# Mutating a helical minibinder against a monooxygenase

The binder covered a mostly helical surface of the antibiotic biosynthesis monooxygenase from Diaphorobacter aerolatus. One target helix offered alanines interspersed with charged side chains, flanked by a short histidine-bearing helix and by loops. The 81-residue minibinder met this surface mainly with its first two helices.

Target sequence: MPAASPQFVVSQDAKRAHSATTVLVQFQVRTESREAFAKLMQSVKLNLPQVPGCLEASVFISEGQPLRYVLVEQWESAARHAAHVRALQDSGEWRAIEQHLDGAPTVEYLLEQ

Starting binder: MLTDAAKLRNLFIYASGAFGEFAYFKKAGDKKKMERDKRYFLKLFKQFLKLFKKMKKKGEVKEGDKERLAELKEALKIVLQ

Co-folded model of the target and the binder:
Amino acid sequence: MPAASPQFVVSQDAKRAHSATTVLVQFQVRTESREAFAKLMQSVKLNLPQVPGCLEASVFISEGQPLRYVLVEQWESAARHAAHVRALQDSGEWRAIEQHLDGAPTVEYLLEQ
Amino acid sequence: MLTDAAKLRNLFIYASGAFGEFAYFKKAGDKKKMERDKRYFLKLFKQFLKLFKKMKKKGEVKEGDKERLAELKEALKIVLQ
Repeated sequence: MPAASPQFVVSQDAKRAHSATTVLVQFQVRTESREAFAKLMQSVKLNLPQVPGCLEASVFISEGQPLRYVLVEQWESAARHAAHVRALQDSGEWRAIEQHLDGAPTVEYLLEQ
Repeated sequence: MLTDAAKLRNLFIYASGAFGEFAYFKKAGDKKKMERDKRYFLKLFKQFLKLFKKMKKKGEVKEGDKERLAELKEALKIVLQ
């Protein structure tokens, strides 16, 4: 794994960085972590809407790949989501997530068409 | 479970983010969003200060924590003007 990068790609357009955004997060979970990660995601579901700037969060499992999680999150801005990720990285919580994964998580900022 | 030190750093990160958004929307003239982020900042600052004082009584405050408090106090002056 490459050294932990503190940033996911935050929108480079300054105006869009401060606009409401949808964030797609994907995790591929290792088989031996199935139960631990399910518990972790229950906690995330309860706590994520309490994070400053988070408007809504939904947690999904792929029907065809039940160890693949997809989170769809609504944020007041990409900058607010980036602050949340930095807090998780600083506290060690991001590393705790990563230890359950088969590969790096993915984070995408989505534009509504 | 986060340690108090980690919680304090998280509160700093979130409060700094709220201040950044406050400043952006103040400059943009968006009073509604400016006021929203002012409220976020004030809530987070109060939580930060409460935890900082708790940790100070226990001798757990580091120089970096003092620097973070000083930075938030400067932000507070701007938010309250």

All structures and binding outcomes here were computed, and none came from an experiment. Each variant was compared with its parent sequence, the best design up to that point.

## R9Y

R9Y was predicted to weaken binding sharply. In the binder's first helix, Arg9 had formed a salt bridge with target Asp90, a charge pairing that tyrosine cannot supply. The variant could not be placed reliably on the target.

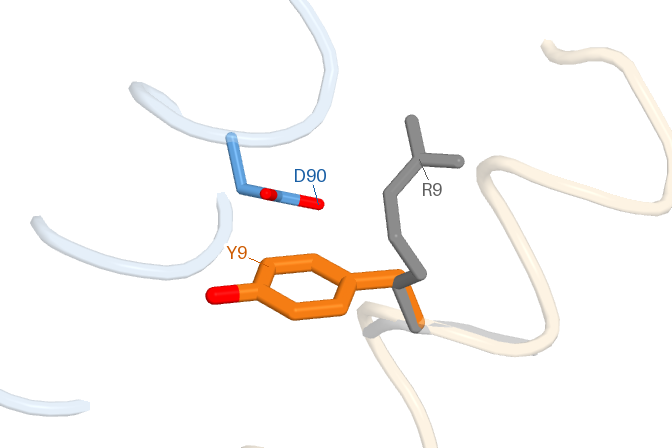
R9Y overlaid on the parent's pose near target Asp90, with the old side chain gray, the new one orange and target residues blue. Throughout, dashed lines are the polar contacts of just the one model drawn; some don't hold up in repeat predictions, and the text doesn't count them.

## E21Q

Predicted affinity fell steeply with E21Q. Glu21, also in the first helix, had hydrogen-bonded to target His18 and Ser77 and rested against Arg80. Glutamine is similar in size but neutral, so the lack of a dependable binding pose suggested that the charge mattered.

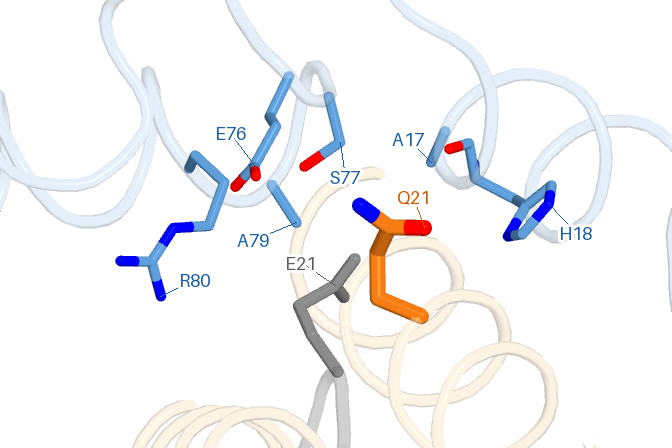
E21Q with target His18, Ser77 and Arg80.

## G17A

G17A was computed to be highly favorable and entered the parent sequence. Binder Gly17 had only grazed target Arg80, while alanine also brushed Ala83. The added methyl group may have filled a small gap and steadied the first helix, since alanine suits helices better than glycine does.

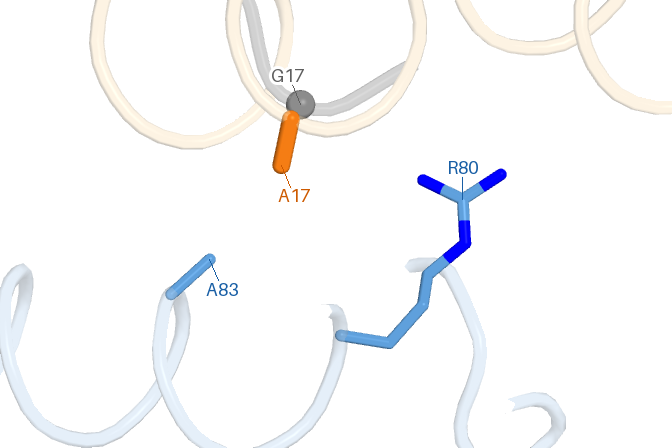
G17A beside target Arg80 and Ala83.

## A18D + F22Y + L44N

The calculation disfavored A18D + F22Y + L44N. Binder Asp18 turned a glancing contact with target Arg80 into a salt bridge, but Asn44 lost leucine's contact with target Pro52, and binder Glu21 lost its hydrogen bond to Ser77. Position 22 made no lasting contact before or after. No single mutation could be blamed.

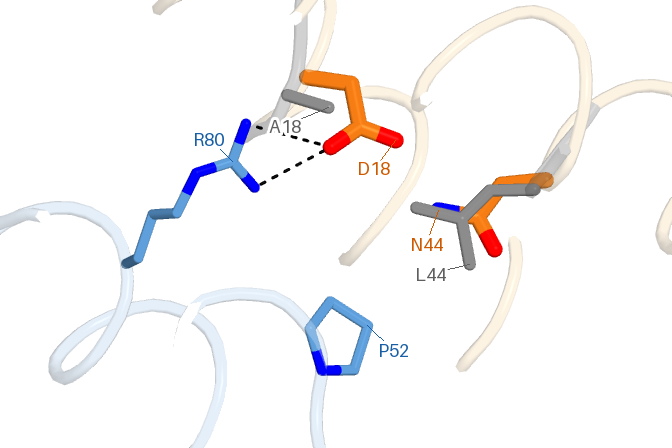
A18D and L44N with target Pro52 and Arg80.

## R9N + E21L + F25S

R9N + E21L + F25S was expected to hurt considerably. It removed the binder's charged partner for target Asp90, the carboxylate bonded to His18 and Ser77, and the ring lying against His18. No reliable pose emerged, and the three effects could not be separated.

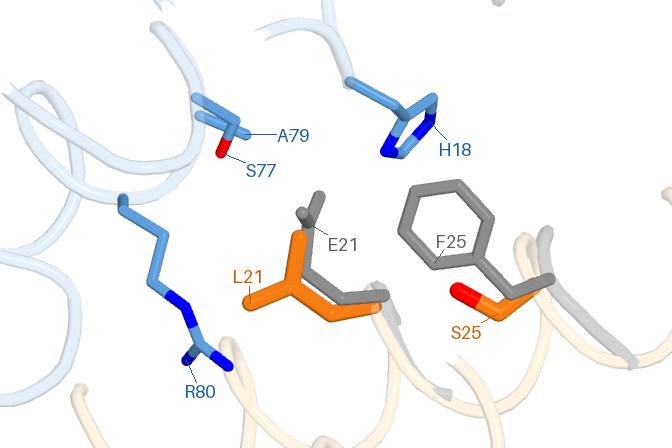
E21L and F25S superimposed on the parent's pose near target His18, Ser77 and Arg80.

## A18G + R36K + D37W

A18G + R36K + D37W was computed to be very unfavorable, leaving the binder's placement uncertain. In the parent's second helix, Arg36 had paired with target Glu76, and Asp37 with target Arg80 despite lying near the like-charged Glu76. Binder Ala18 had just reached Arg80. Disrupted charge pairing, tryptophan's bulk or glycine's flexibility could each have contributed.

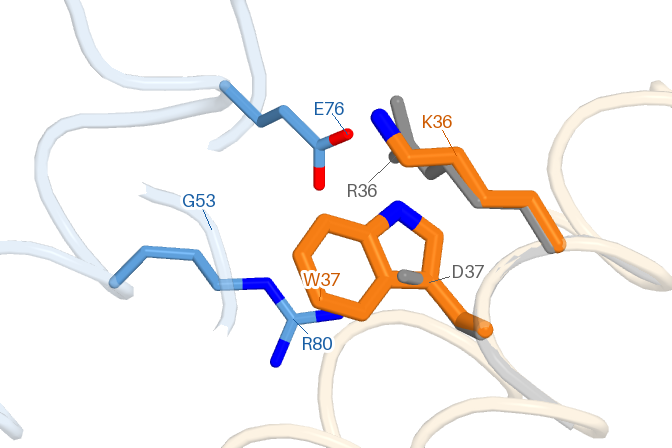
D37W and R36K laid over the parent's pose, with target Gly53, Glu76 and Arg80.

## F25I

With F25I, predicted affinity decreased greatly. Binder Phe25 had leaned against target His18, whereas isoleucine held no consistent contact and the binder adopted a different pose. A flat ring probably suited the histidine better than a shorter, branched side chain.

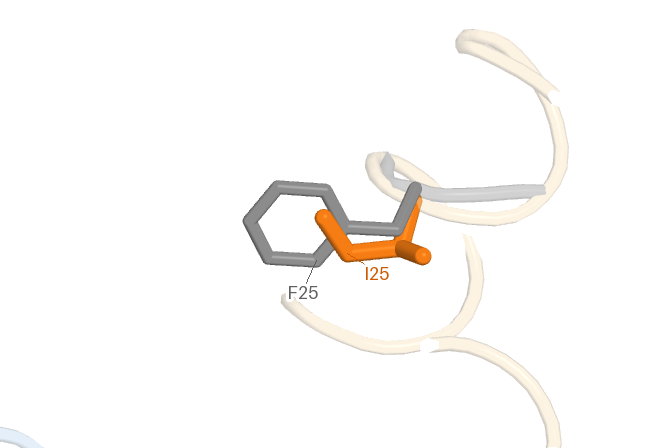
F25I, with the parent binder laid onto the new pose and no target residue close enough to draw.

## A17P

A17P was predicted to weaken binding. Proline sat more firmly against target Ala83 than alanine had, but binder Glu21 no longer rested on Arg80. Proline lacks the backbone NH needed for helical hydrogen bonding and may have distorted the first helix.

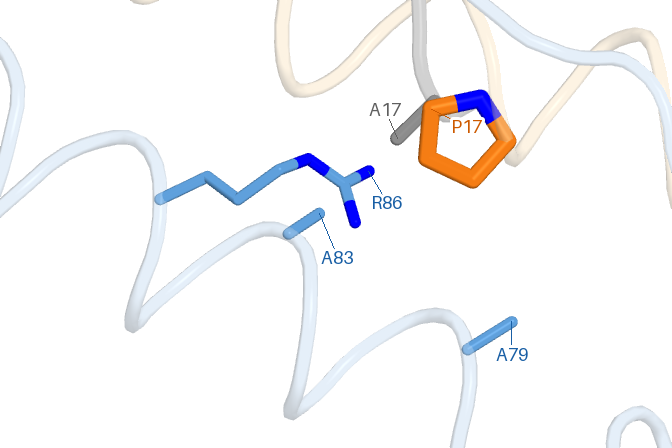
A17P near target Ala79, Ala83 and Arg86.

## Y14K

The calculation strongly disfavored Y14K. Binder Tyr14 had nestled among target Val51, Pro52, Ala83, His84 and Ala87, hydrogen-bonding to His84. A flexible, charged lysine was probably a poor match for this largely nonpolar patch, and no convincing pose was found.

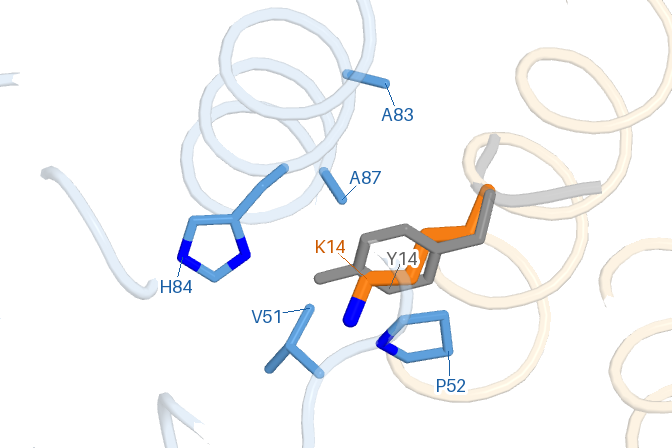
Y14K with target Val51, Pro52, Ala83, His84 and Ala87.

## R9Q

R9Q was expected to hurt binding badly. Glutamine only skimmed target Asp90, where arginine had made close contact and a salt bridge. Polarity without arginine's reach and charge was apparently insufficient.

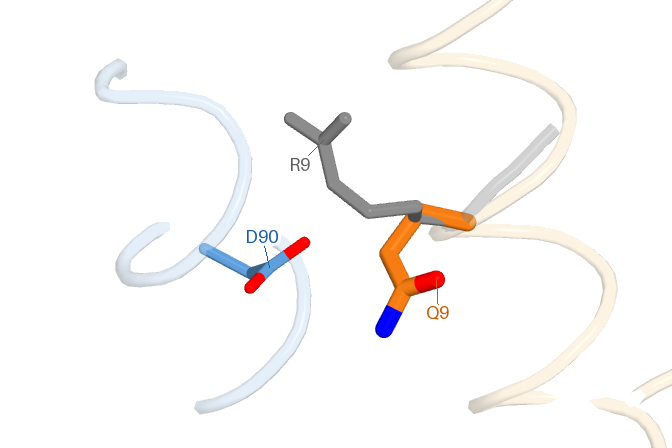
R9Q beside target Asp90.

## L49K + E67K + E74K

Predicted affinity increased with L49K + E67K + E74K, and all three mutations were carried forward. Binder position 49, in the second helix, and positions 67 and 74, in the third, had no persistent target contacts in either sequence. The binder became more positively charged, but the contacts did not explain the gain.

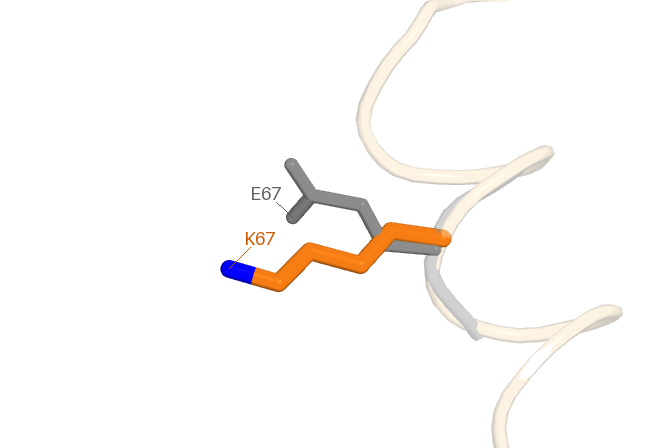
E67K, with no target residue near enough to be shown.

## Y40R

Y40R was computed to be strongly unfavorable. Tyr40, in the binder's second helix, had lain against target Glu76 and Arg80 and hydrogen-bonded to Glu76. Arginine formed a salt bridge with Glu76 but brought positive charge close to Arg80, and repulsion may have outweighed the gain. Binder Glu21 also lost the salt bridge it made with Arg80 in this parent, and binder Tyr24 left target Ala14.

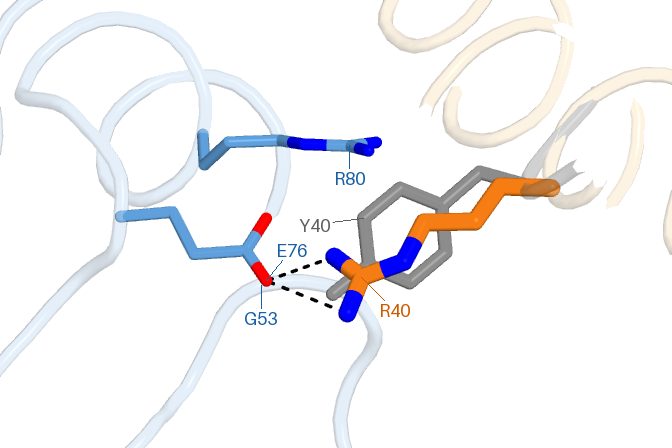
Y40R among target Gly53, Glu76 and Arg80.

## R9A

A large drop in predicted affinity followed R9A. Alanine made only faint contact with target Asp90 and could form no salt bridge. Farther away, binder Glu21 lost its salt bridge to Arg80 and Tyr24 its contact with target Ala14, hinting that Arg9 helped seat the whole helix.

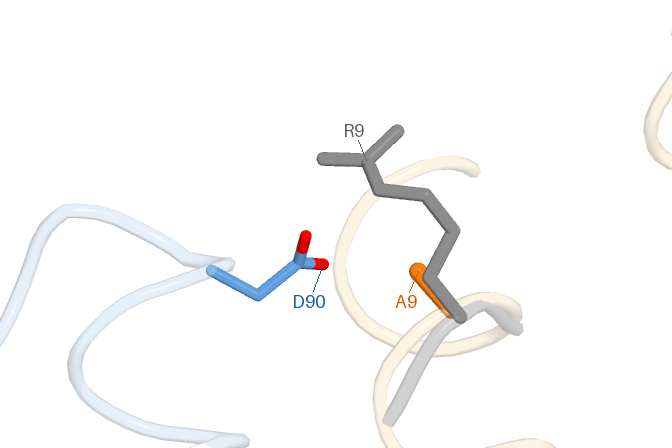
R9A next to target Asp90.

## E21L

On its own, E21L was predicted to weaken binding severely, and no trustworthy pose remained. Leucine could reproduce neither glutamate's hydrogen bonds to target His18 and Ser77 nor its salt bridge with Arg80. As with glutamine, the missing carboxylate was the likely cause.

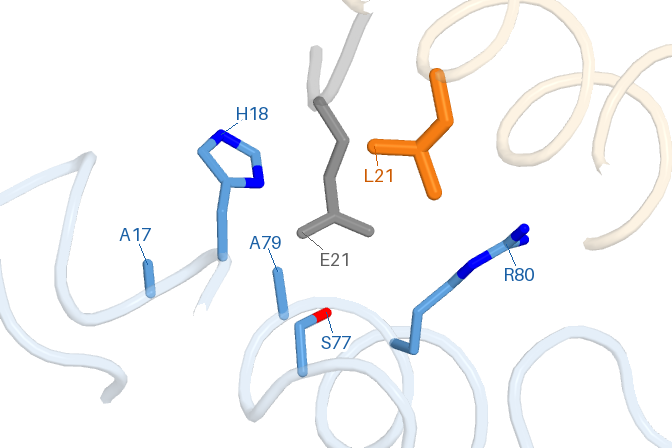
E21L with target His18, Ser77 and Arg80.

## Y14F

Y14F was heavily disfavored by the calculation, with no well-defined placement. Phenylalanine retained the ring that had contacted target Val51, Pro52, His84 and Ala87, but lacked the hydroxyl. That group seemed important, possibly through tyrosine's hydrogen bond to His84, although the contacts did not establish why.

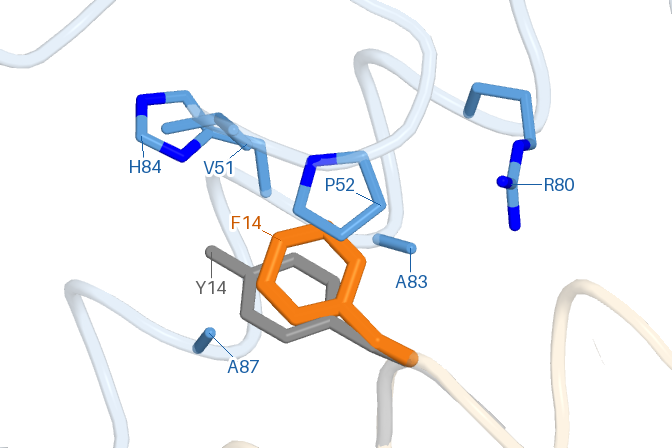
Y14F overlaid on the parent's pose, amid target Val51, Pro52, His84 and Ala87.

## E21D

E21D left predicted affinity essentially unchanged and was not kept. The shorter aspartate still hydrogen-bonded to target His18 and Ser77 and touched Arg80, though without the salt bridge. Binder Tyr24 gained contact with target Lys15, while Ile13 lost contact with Asp90 and Tyr14 lost its hydrogen bond to His84. The carboxylate appeared to matter more than side-chain length.

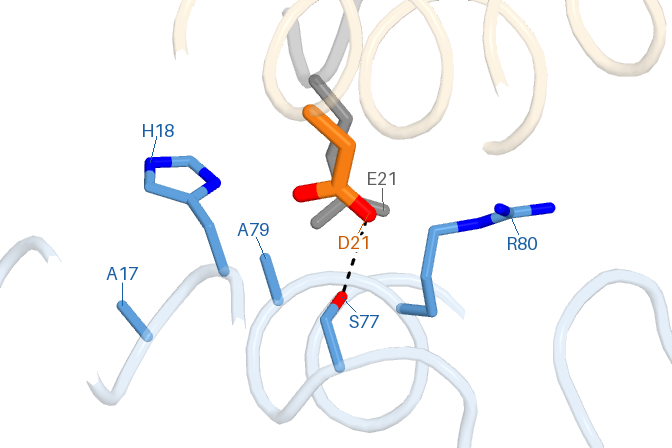
E21D alongside target His18, Ser77 and Arg80.

## L44S

L44S was predicted to strengthen binding and was retained. In the second helix, serine only brushed target Pro52, where leucine had pressed against it, and binder Tyr40 gained contacts with Pro52 and Gly53. The smaller side chain may have let Tyr40 approach that loop. Binder Tyr14 lost its contact and hydrogen bond with His84, so that bond seemed dispensable even though tyrosine had resisted replacement.

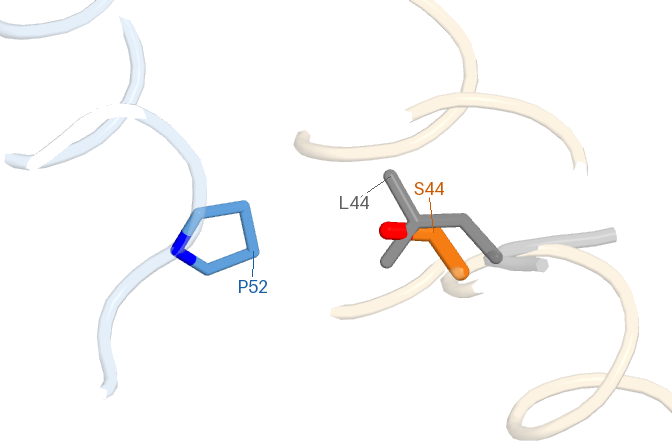
L44S beside target Pro52.

## The final design

The best design carried G17A + L44S + L49K + E67K + E74K. It was predicted to bind much more strongly than the starting sequence, with a confidently modelled interface.

Final binder: MLTDAAKLRNLFIYASAAFGEFAYFKKAGDKKKMERDKRYFLKSFKQFKKLFKKMKKKGEVKEGDKKRLAELKKALKIVLQ

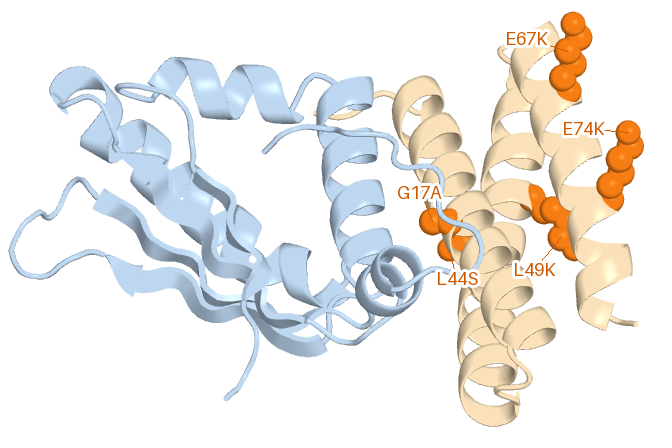
The final complex, with the target pale blue, the binder pale orange and side chains that differ from the start as orange spheres.

## What this target wants from a binder

The predictions favored arginine at binder position 9, opposite target Asp90, and a carboxylate at 21, from glutamate or aspartate, facing target His18 and Ser77. They also favored tyrosine at 14 against target Val51, Pro52 and Ala87, phenylalanine at 25 against His18, and tyrosine at 40 beside Glu76. Alanine suited binder position 17, and serine outperformed leucine at 44. Lysines at 49, 67 and 74 helped as a group, for unclear reasons.

Binder Leu2, Asn10, Ile13 and Tyr24 also lined the interface but were never varied, and Arg36, paired with target Glu76, was never changed alone.

The calculations argued against neutral residues at binder positions 9 and 21, lysine or even phenylalanine at 14, glycine or proline at 17, isoleucine at 25, and arginine at 40, next to the target's own Arg80.